# Editing a nanobody against a Brassicaceae MATH domain-containing protein

The target was a MATH domain-containing protein from Brassicaceae, possibly just one domain of it.

Target sequence: MGLEFRAKNQHLRTACMNVLLSLIETLCQSPQELSEEDLVEADNALAYMKDAGFKVDWLKKKLEEVK

Starting nanobody, numbered sequentially rather than by an antibody scheme: QVQLVESGGGLVQAGGSLRLSCAASGNISSLHVMGWYRQTPGSQRELVATIAALGGRYAGNTNYVDSVKGRFTISGDNAKNTVYLQMSSLKPEDTAVYYCNLFQFFHYPGAAEDYWGQGTQVTVSS

All structures and binding effects here were predicted by computer, not measured.

## CDR1 and CDR2 along the target helices

The thing to know about L31F/T50L is that it weakened the predicted interaction with the target. In CDR1, L31 had rested against target V19 and E41, whereas the bulkier phenylalanine left V19 for L23 and A42, keeping E41. In CDR2, T50 had hydrogen-bonded to target N18, which a leucine side chain cannot do, and L50 leaned on T14 instead. Binder V33 also lost N18, so poorer engagement of that asparagine may have contributed.

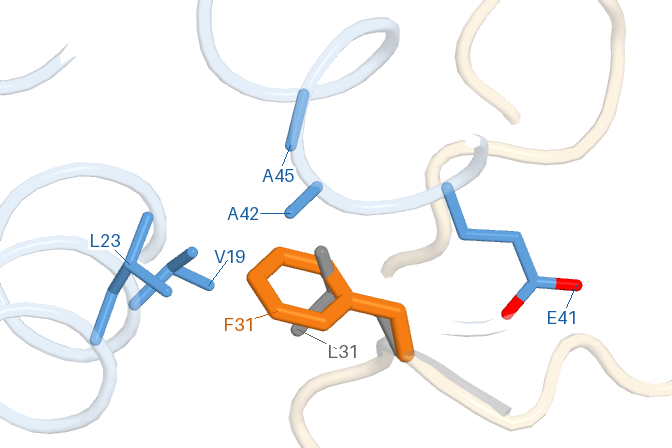
L31F beside target V19, L23, E41 and A42, with the old side chain in gray, the new one in orange and target residues in blue. Only one of the repeated predictions is pictured each time, with dashes for its possible hydrogen bonds; a bond that most other predictions lack is treated as absent in the text.

Introduced into the starting sequence, L31G/G55N gave a much lower predicted affinity. No reliable complex emerged, so there were no new contacts to inspect. Glycine removed the side chain that had covered target V19 and E41, a plausible cost. G55 in CDR2 had only grazed target D38, but replacing it may have restricted the loop's backbone.

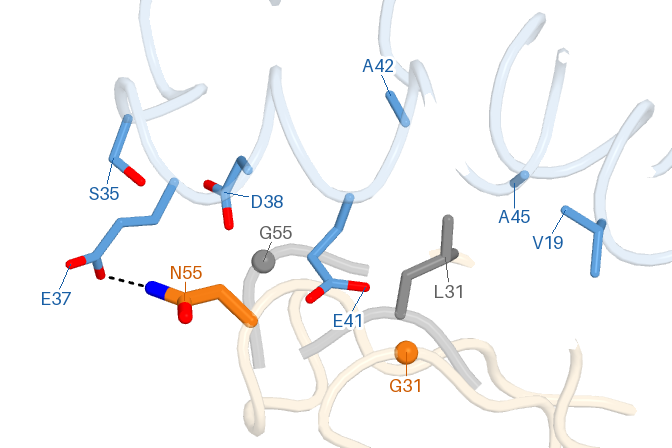
L31G/G55N near target V19, D38, E41 and A42.

The L54N/F105D variant was a drop, predicted to bind worse. In CDR2, L54 had lain against target L23, T26 and L34; asparagine kept both leucines and hydrogen-bonded to S22 and T26. In CDR3, F105 had filled a hydrophobic patch of target C16, V19, A45, Y48 and M49, where charged aspartate found no stable contact. Binder F106 picked up V19 and E41, but apparently the new contacts could not repay the loss of the ring.

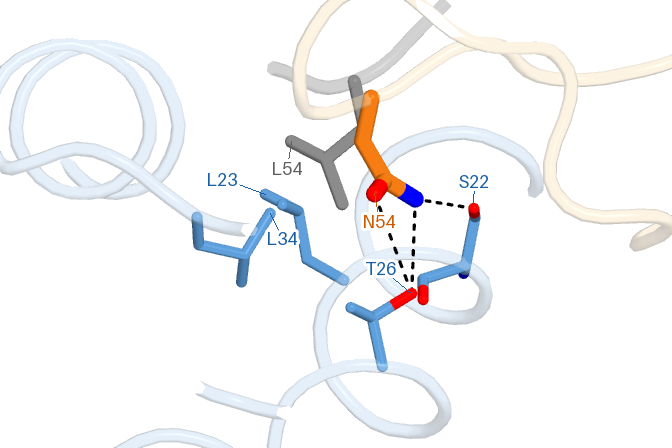
L54N among target S22, L23, T26 and L34.

## CDR3 and its neighboring loops

With F103V/A112V on the binder, predicted binding went up, and this became the parent sequence. Both CDR3 valines kept their predecessors' partners: target L12 and A15 for position 103, and Y48 for 112. Binder D114 gained contact with L12, while binder Y37 and N101 lost hydrogen bonds to target H11. Compact valines may have seated the loop better, though the contacts did not clearly explain the gain.

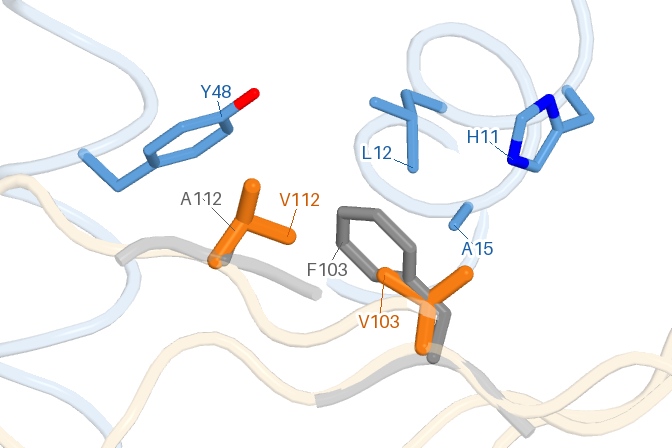
F103V/A112V with target H11, L12, A15 and Y48.

L31W/P109M/G110L sharply weakened the modelled interaction relative to the new parent sequence. Tryptophan kept the leucine's partners, now target V19, E41 and A42, and hydrogen-bonded to E41. In CDR3, M109 abandoned the proline's contact with target N44 for C16, A45 and M49, while L110 settled against Y48, which glycine had only brushed. However, binder S30 lost its hydrogen bonds to target D38 and E41, and binder V33 lost N18, suggesting that the added bulk displaced CDR1.

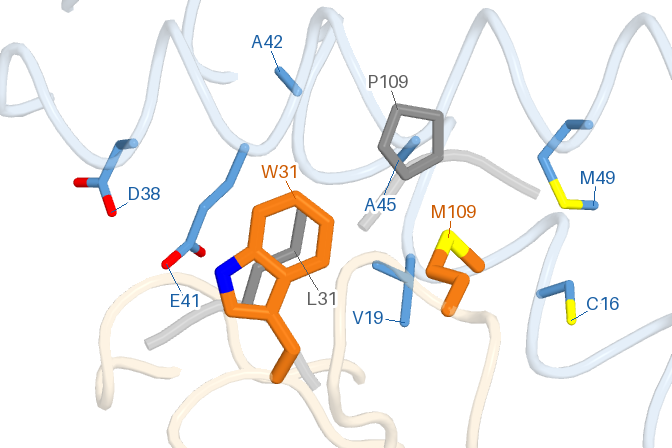
L31W/P109M with target C16, V19, E41, A42, A45 and M49.

Adding L31D/N101H to the parent sequence severely compromised predicted affinity, and the complex could not be modelled with confidence. Aspartate put a negative charge where leucine had met target V19, A42 and the acidic E41, probably a poor chemical match. N101 in CDR3 had been only marginally in touch with target H11, and the histidine's share of the damage was unknown.

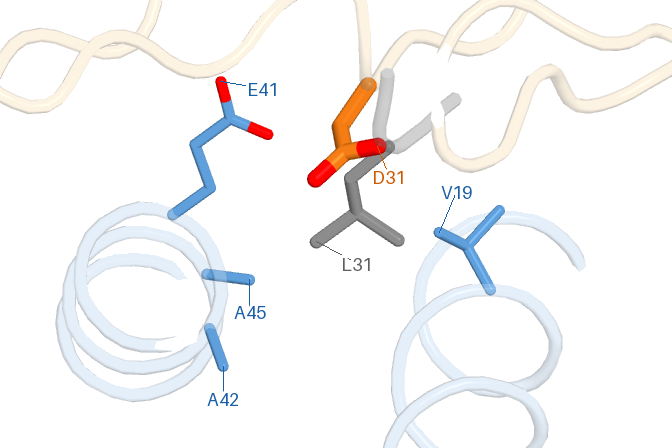
L31D beside target V19, E41, A42 and A45.

The F106L/V112S variant brought no real gain or loss in predicted binding, so the parent sequence stayed. F106 had contacted target E41 and made a backbone hydrogen bond to N44, whereas leucine merely skimmed N44, which binder F105 now reached. Serine still sat against target Y48, as valine had. Unless the edits offset each other, neither the ring at 106 nor a hydrophobic side chain at 112 was essential.

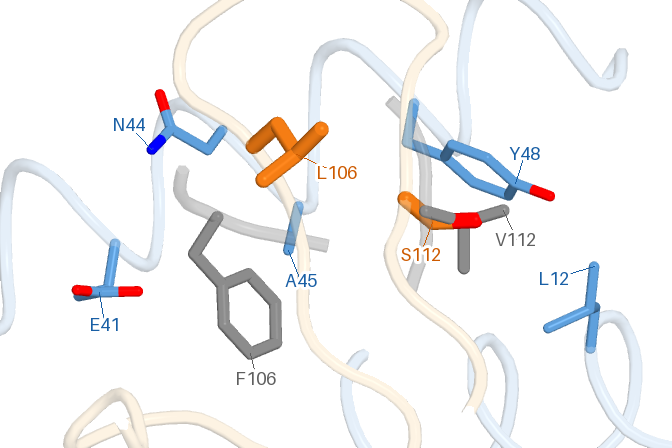
V112S/F106L near target E41, N44, A45 and Y48.

With L54R/R57G/D114E on the binder, predicted binding fell far below that of the parent sequence, leaving no trustworthy complex. Arginine brought charge to the leucine's seat on target S22, L23, T26 and L34. Glycine removed the CDR2 salt bridge to target E33. Glutamate lengthened a CDR3 side chain that had hydrogen-bonded to target H11 and touched L12. Any of these could have been responsible.

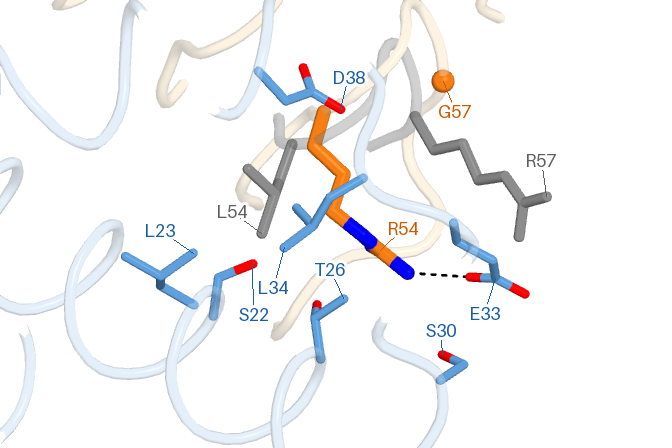
L54R/R57G near target S22, L23, T26, E33 and L34.

## The CDR3 turn beside target N44

What mattered about F106G/A111G was that it strengthened the predicted interaction, making it the next parent sequence. G106 gave up the ring's contact with target E41 but kept the backbone hydrogen bond to N44. Position 111 only grazed target Y48 before and after. With no new contact to account for the gain, one possibility is that glycine let the loop turn with less strain.

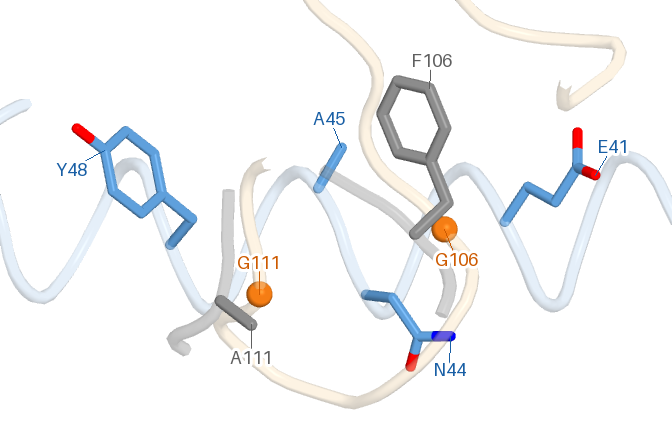
F106G/A111G near target E41, N44, A45 and Y48.

Built on that, Q104D/H107R/P109S improved predicted affinity and was carried forward. P109 had simply rested against target N44, whereas S109 hydrogen-bonded to it through the backbone; unlike proline, serine has a backbone NH to offer. Position 104 still had no lasting target contact, and 107 still only brushed N44. Binder F105 gained target A15, while framework N61 lost a hydrogen bond to N18. The new bond at 109 was an attractive explanation, but no variant isolated it.

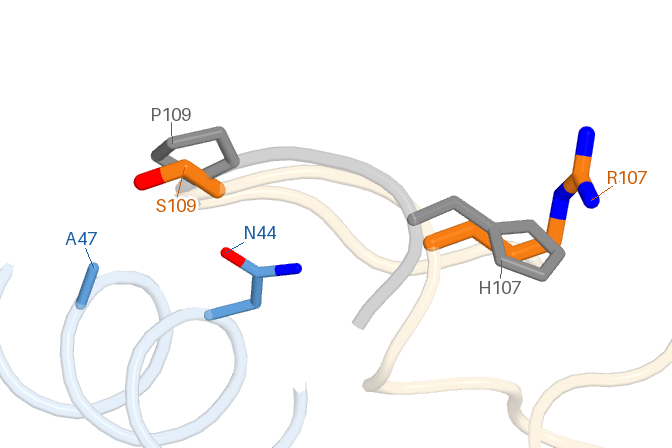
P109S/H107R beside target N44 and A47.

The L31I/G106L/V112A variant was a drop, expected to bind far worse than this updated parent sequence. Isoleucine kept target V19 and E41 and added A42, but lacked the leucine's backbone hydrogen bond to E41. A112 still met target Y48. L106 lost its backbone bond to target N44, as did the unedited binder G110. Leucine at 106 had been tolerated in place of phenylalanine, so the glycine-rich loop may have adopted a shape with less room for it.

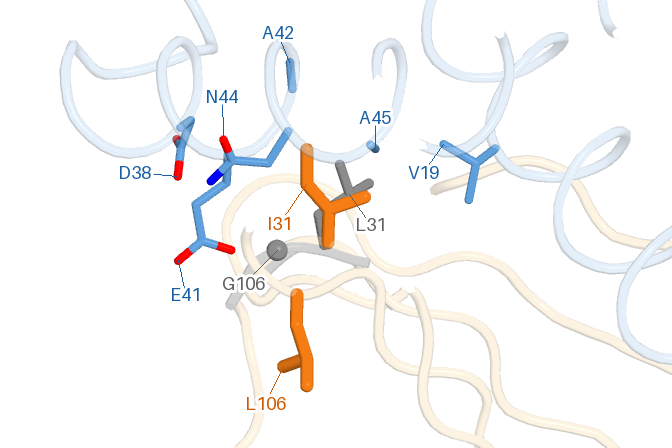
L31I/G106L with target V19, E41, A42 and N44.

G106A/D114A on the binder sent predicted binding steeply down. A114 could not reproduce the aspartate's hydrogen bond to target H11 and hardly reached H11 or L12. Binder positions 106 and 110 both lost their bonds to target N44, F105 lost target Y48, and binder S30 lost its backbone bond to E41. Framework Y37 and L47 gained target Q10 and T14, suggesting that the binder shifted as its CDR3 anchors loosened.

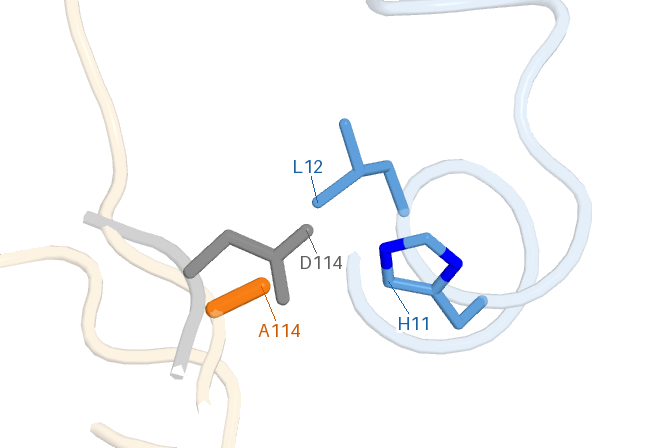
D114A beside target H11 and L12.

## Around target N18 and across the three loops

The main point about A52S/N101Q is that it greatly weakened the predicted interaction. In CDR2, serine kept the alanine's contact with target N18 and added hydrogen bonds to N18 and S22. Q101 hydrogen-bonded to target H11, which asparagine had scarcely reached. Meanwhile, binder N61 and G110 lost backbone bonds to target N18 and N44, respectively, and D114 fitted less closely against H11. The new polar contacts seemed to come at the expense of established ones.

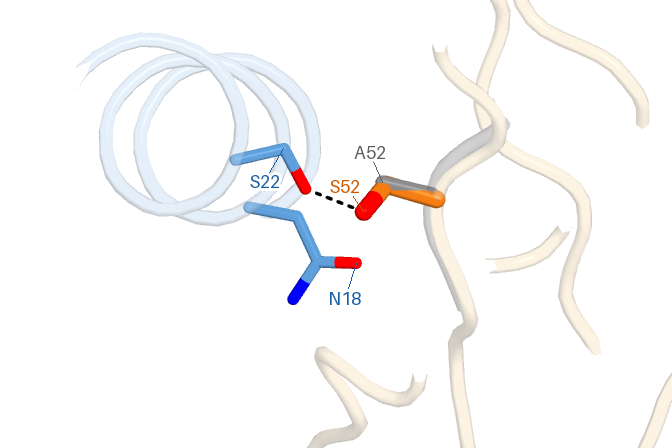
A52S with target N18 and S22.

Placed in the parent sequence, S29N/G110N lowered predicted affinity. In CDR1, N29 made fuller contact with target E41 than serine had. N110, though, lost the glycine's backbone-to-backbone hydrogen bond with target N44 and only skimmed Y48 and D51. That close main-chain approach probably suited a residue without a side chain.

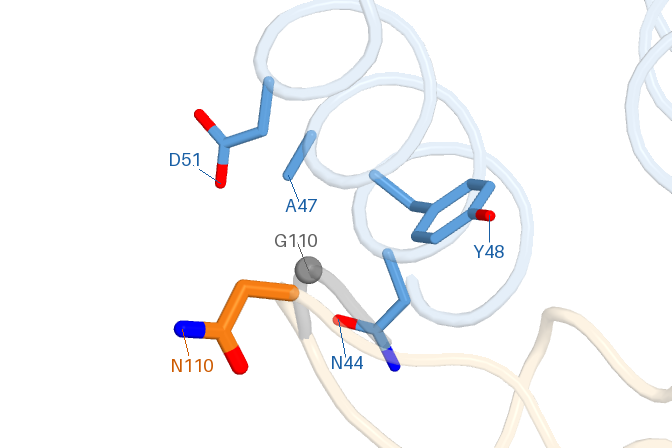
G110N near target N44, A47, Y48 and D51.

The L54V/G106R variant was discarded, with far poorer predicted binding. The shorter valine kept target S22 and T26 but no longer reached L23 or L34. R106 found no stable partner, and both it and binder G110 lost their bonds to target N44. Binder R107 picked up N44 and E41 and binder V33 gained V19, but L31 lost its backbone bond to E41. Reduced hydrophobic cover and a rearranged CDR3 could both have contributed.

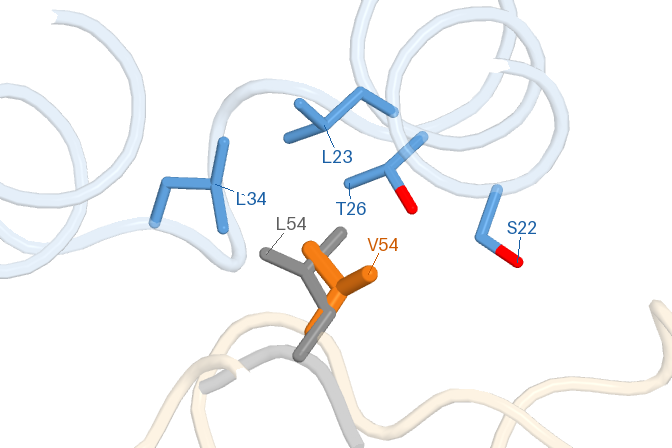
L54V among target S22, L23, T26 and L34.

With L31Y/V103I on the binder, modelled binding was well down on the parent sequence. Tyrosine left target V19 and lost the backbone bond to E41, instead lying against D38, E41 and A42 and bonding to the D38 backbone. I103 added target H11 to the valine's L12 and A15, and binder Y37 regained its H11 hydrogen bond. Yet binder V33, L54 and D114 lost close contact with target N18, L34 and H11, respectively, as though the larger residues had pushed the binder out of register.

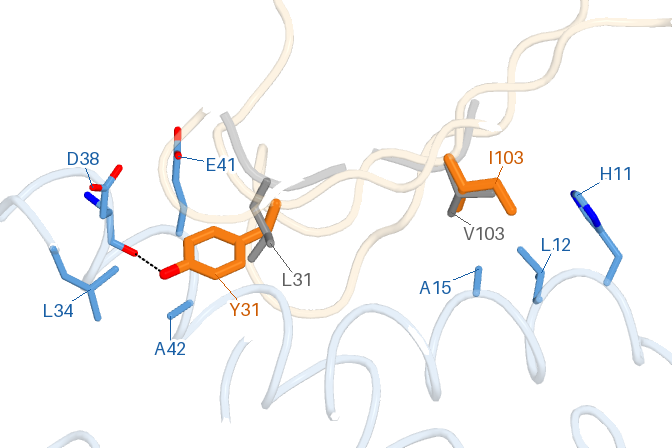
L31Y/V103I with target H11, L12, A15, D38, E41 and A42.

F105I/G106A/R107D greatly weakened the predicted interaction. Isoleucine held most of the phenylalanine's patch, exchanging target A15 for M49. A106 lost the backbone bond to target N44, and D107 lost the arginine's faint contact there. Binder G110 and N61 also lost backbone bonds to target N44 and N18, respectively. Since the hydrophobic patch stayed covered, a disturbed turn was a plausible cause.

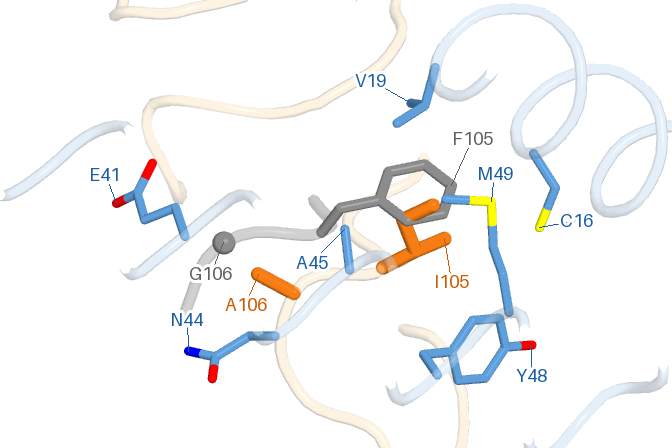
F105I/G106A with target C16, V19, N44, A45, Y48 and M49.

## What the predictions favor

The best design carried F103V/Q104D/F106G/H107R/P109S/A111G/A112V, all in CDR3. It was predicted to bind far better than the starting nanobody, with a confidently modelled interface.

Final sequence: QVQLVESGGGLVQAGGSLRLSCAASGNISSLHVMGWYRQTPGSQRELVATIAALGGRYAGNTNYVDSVKGRFTISGDNAKNTVYLQMSSLKPEDTAVYYCNLVDFGRYSGGVEDYWGQGTQVTVSS

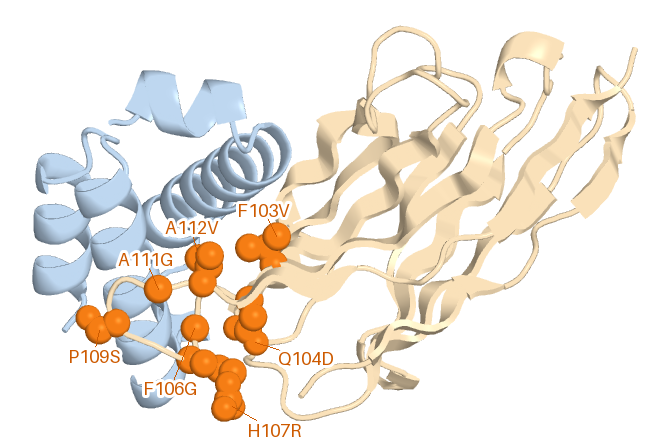
The whole final complex, with the target in pale blue, the binder in pale orange and side chains that differ from the start as orange spheres.

Because edits always came in groups, the preferences at single positions are inferences. The predictions favor well-fitted hydrophobic side chains on the target's helices: leucine at binder 31 against V19, leucine at 54 reaching L23 and L34, and phenylalanine at 105 over C16, V19, A45 and Y48. Compact residues suit binder 103 against target L12 and A15, and 112 against Y48.

Around these, they favor keeping the polar anchors: binder S30 to target D38 and E41, T50 and N61 to N18, R57 to E33, and D114 to H11. Target N44 appears best served by backbone hydrogen bonds from a flexible CDR3 turn, with glycine at 106 and 110 and serine at 109.

The things to avoid are charge at binder 31, 54 or 105, a change of size or branching at 31, side chains at the glycines 106 and 110, and new hydrogen bonds that cost the binder its existing fit.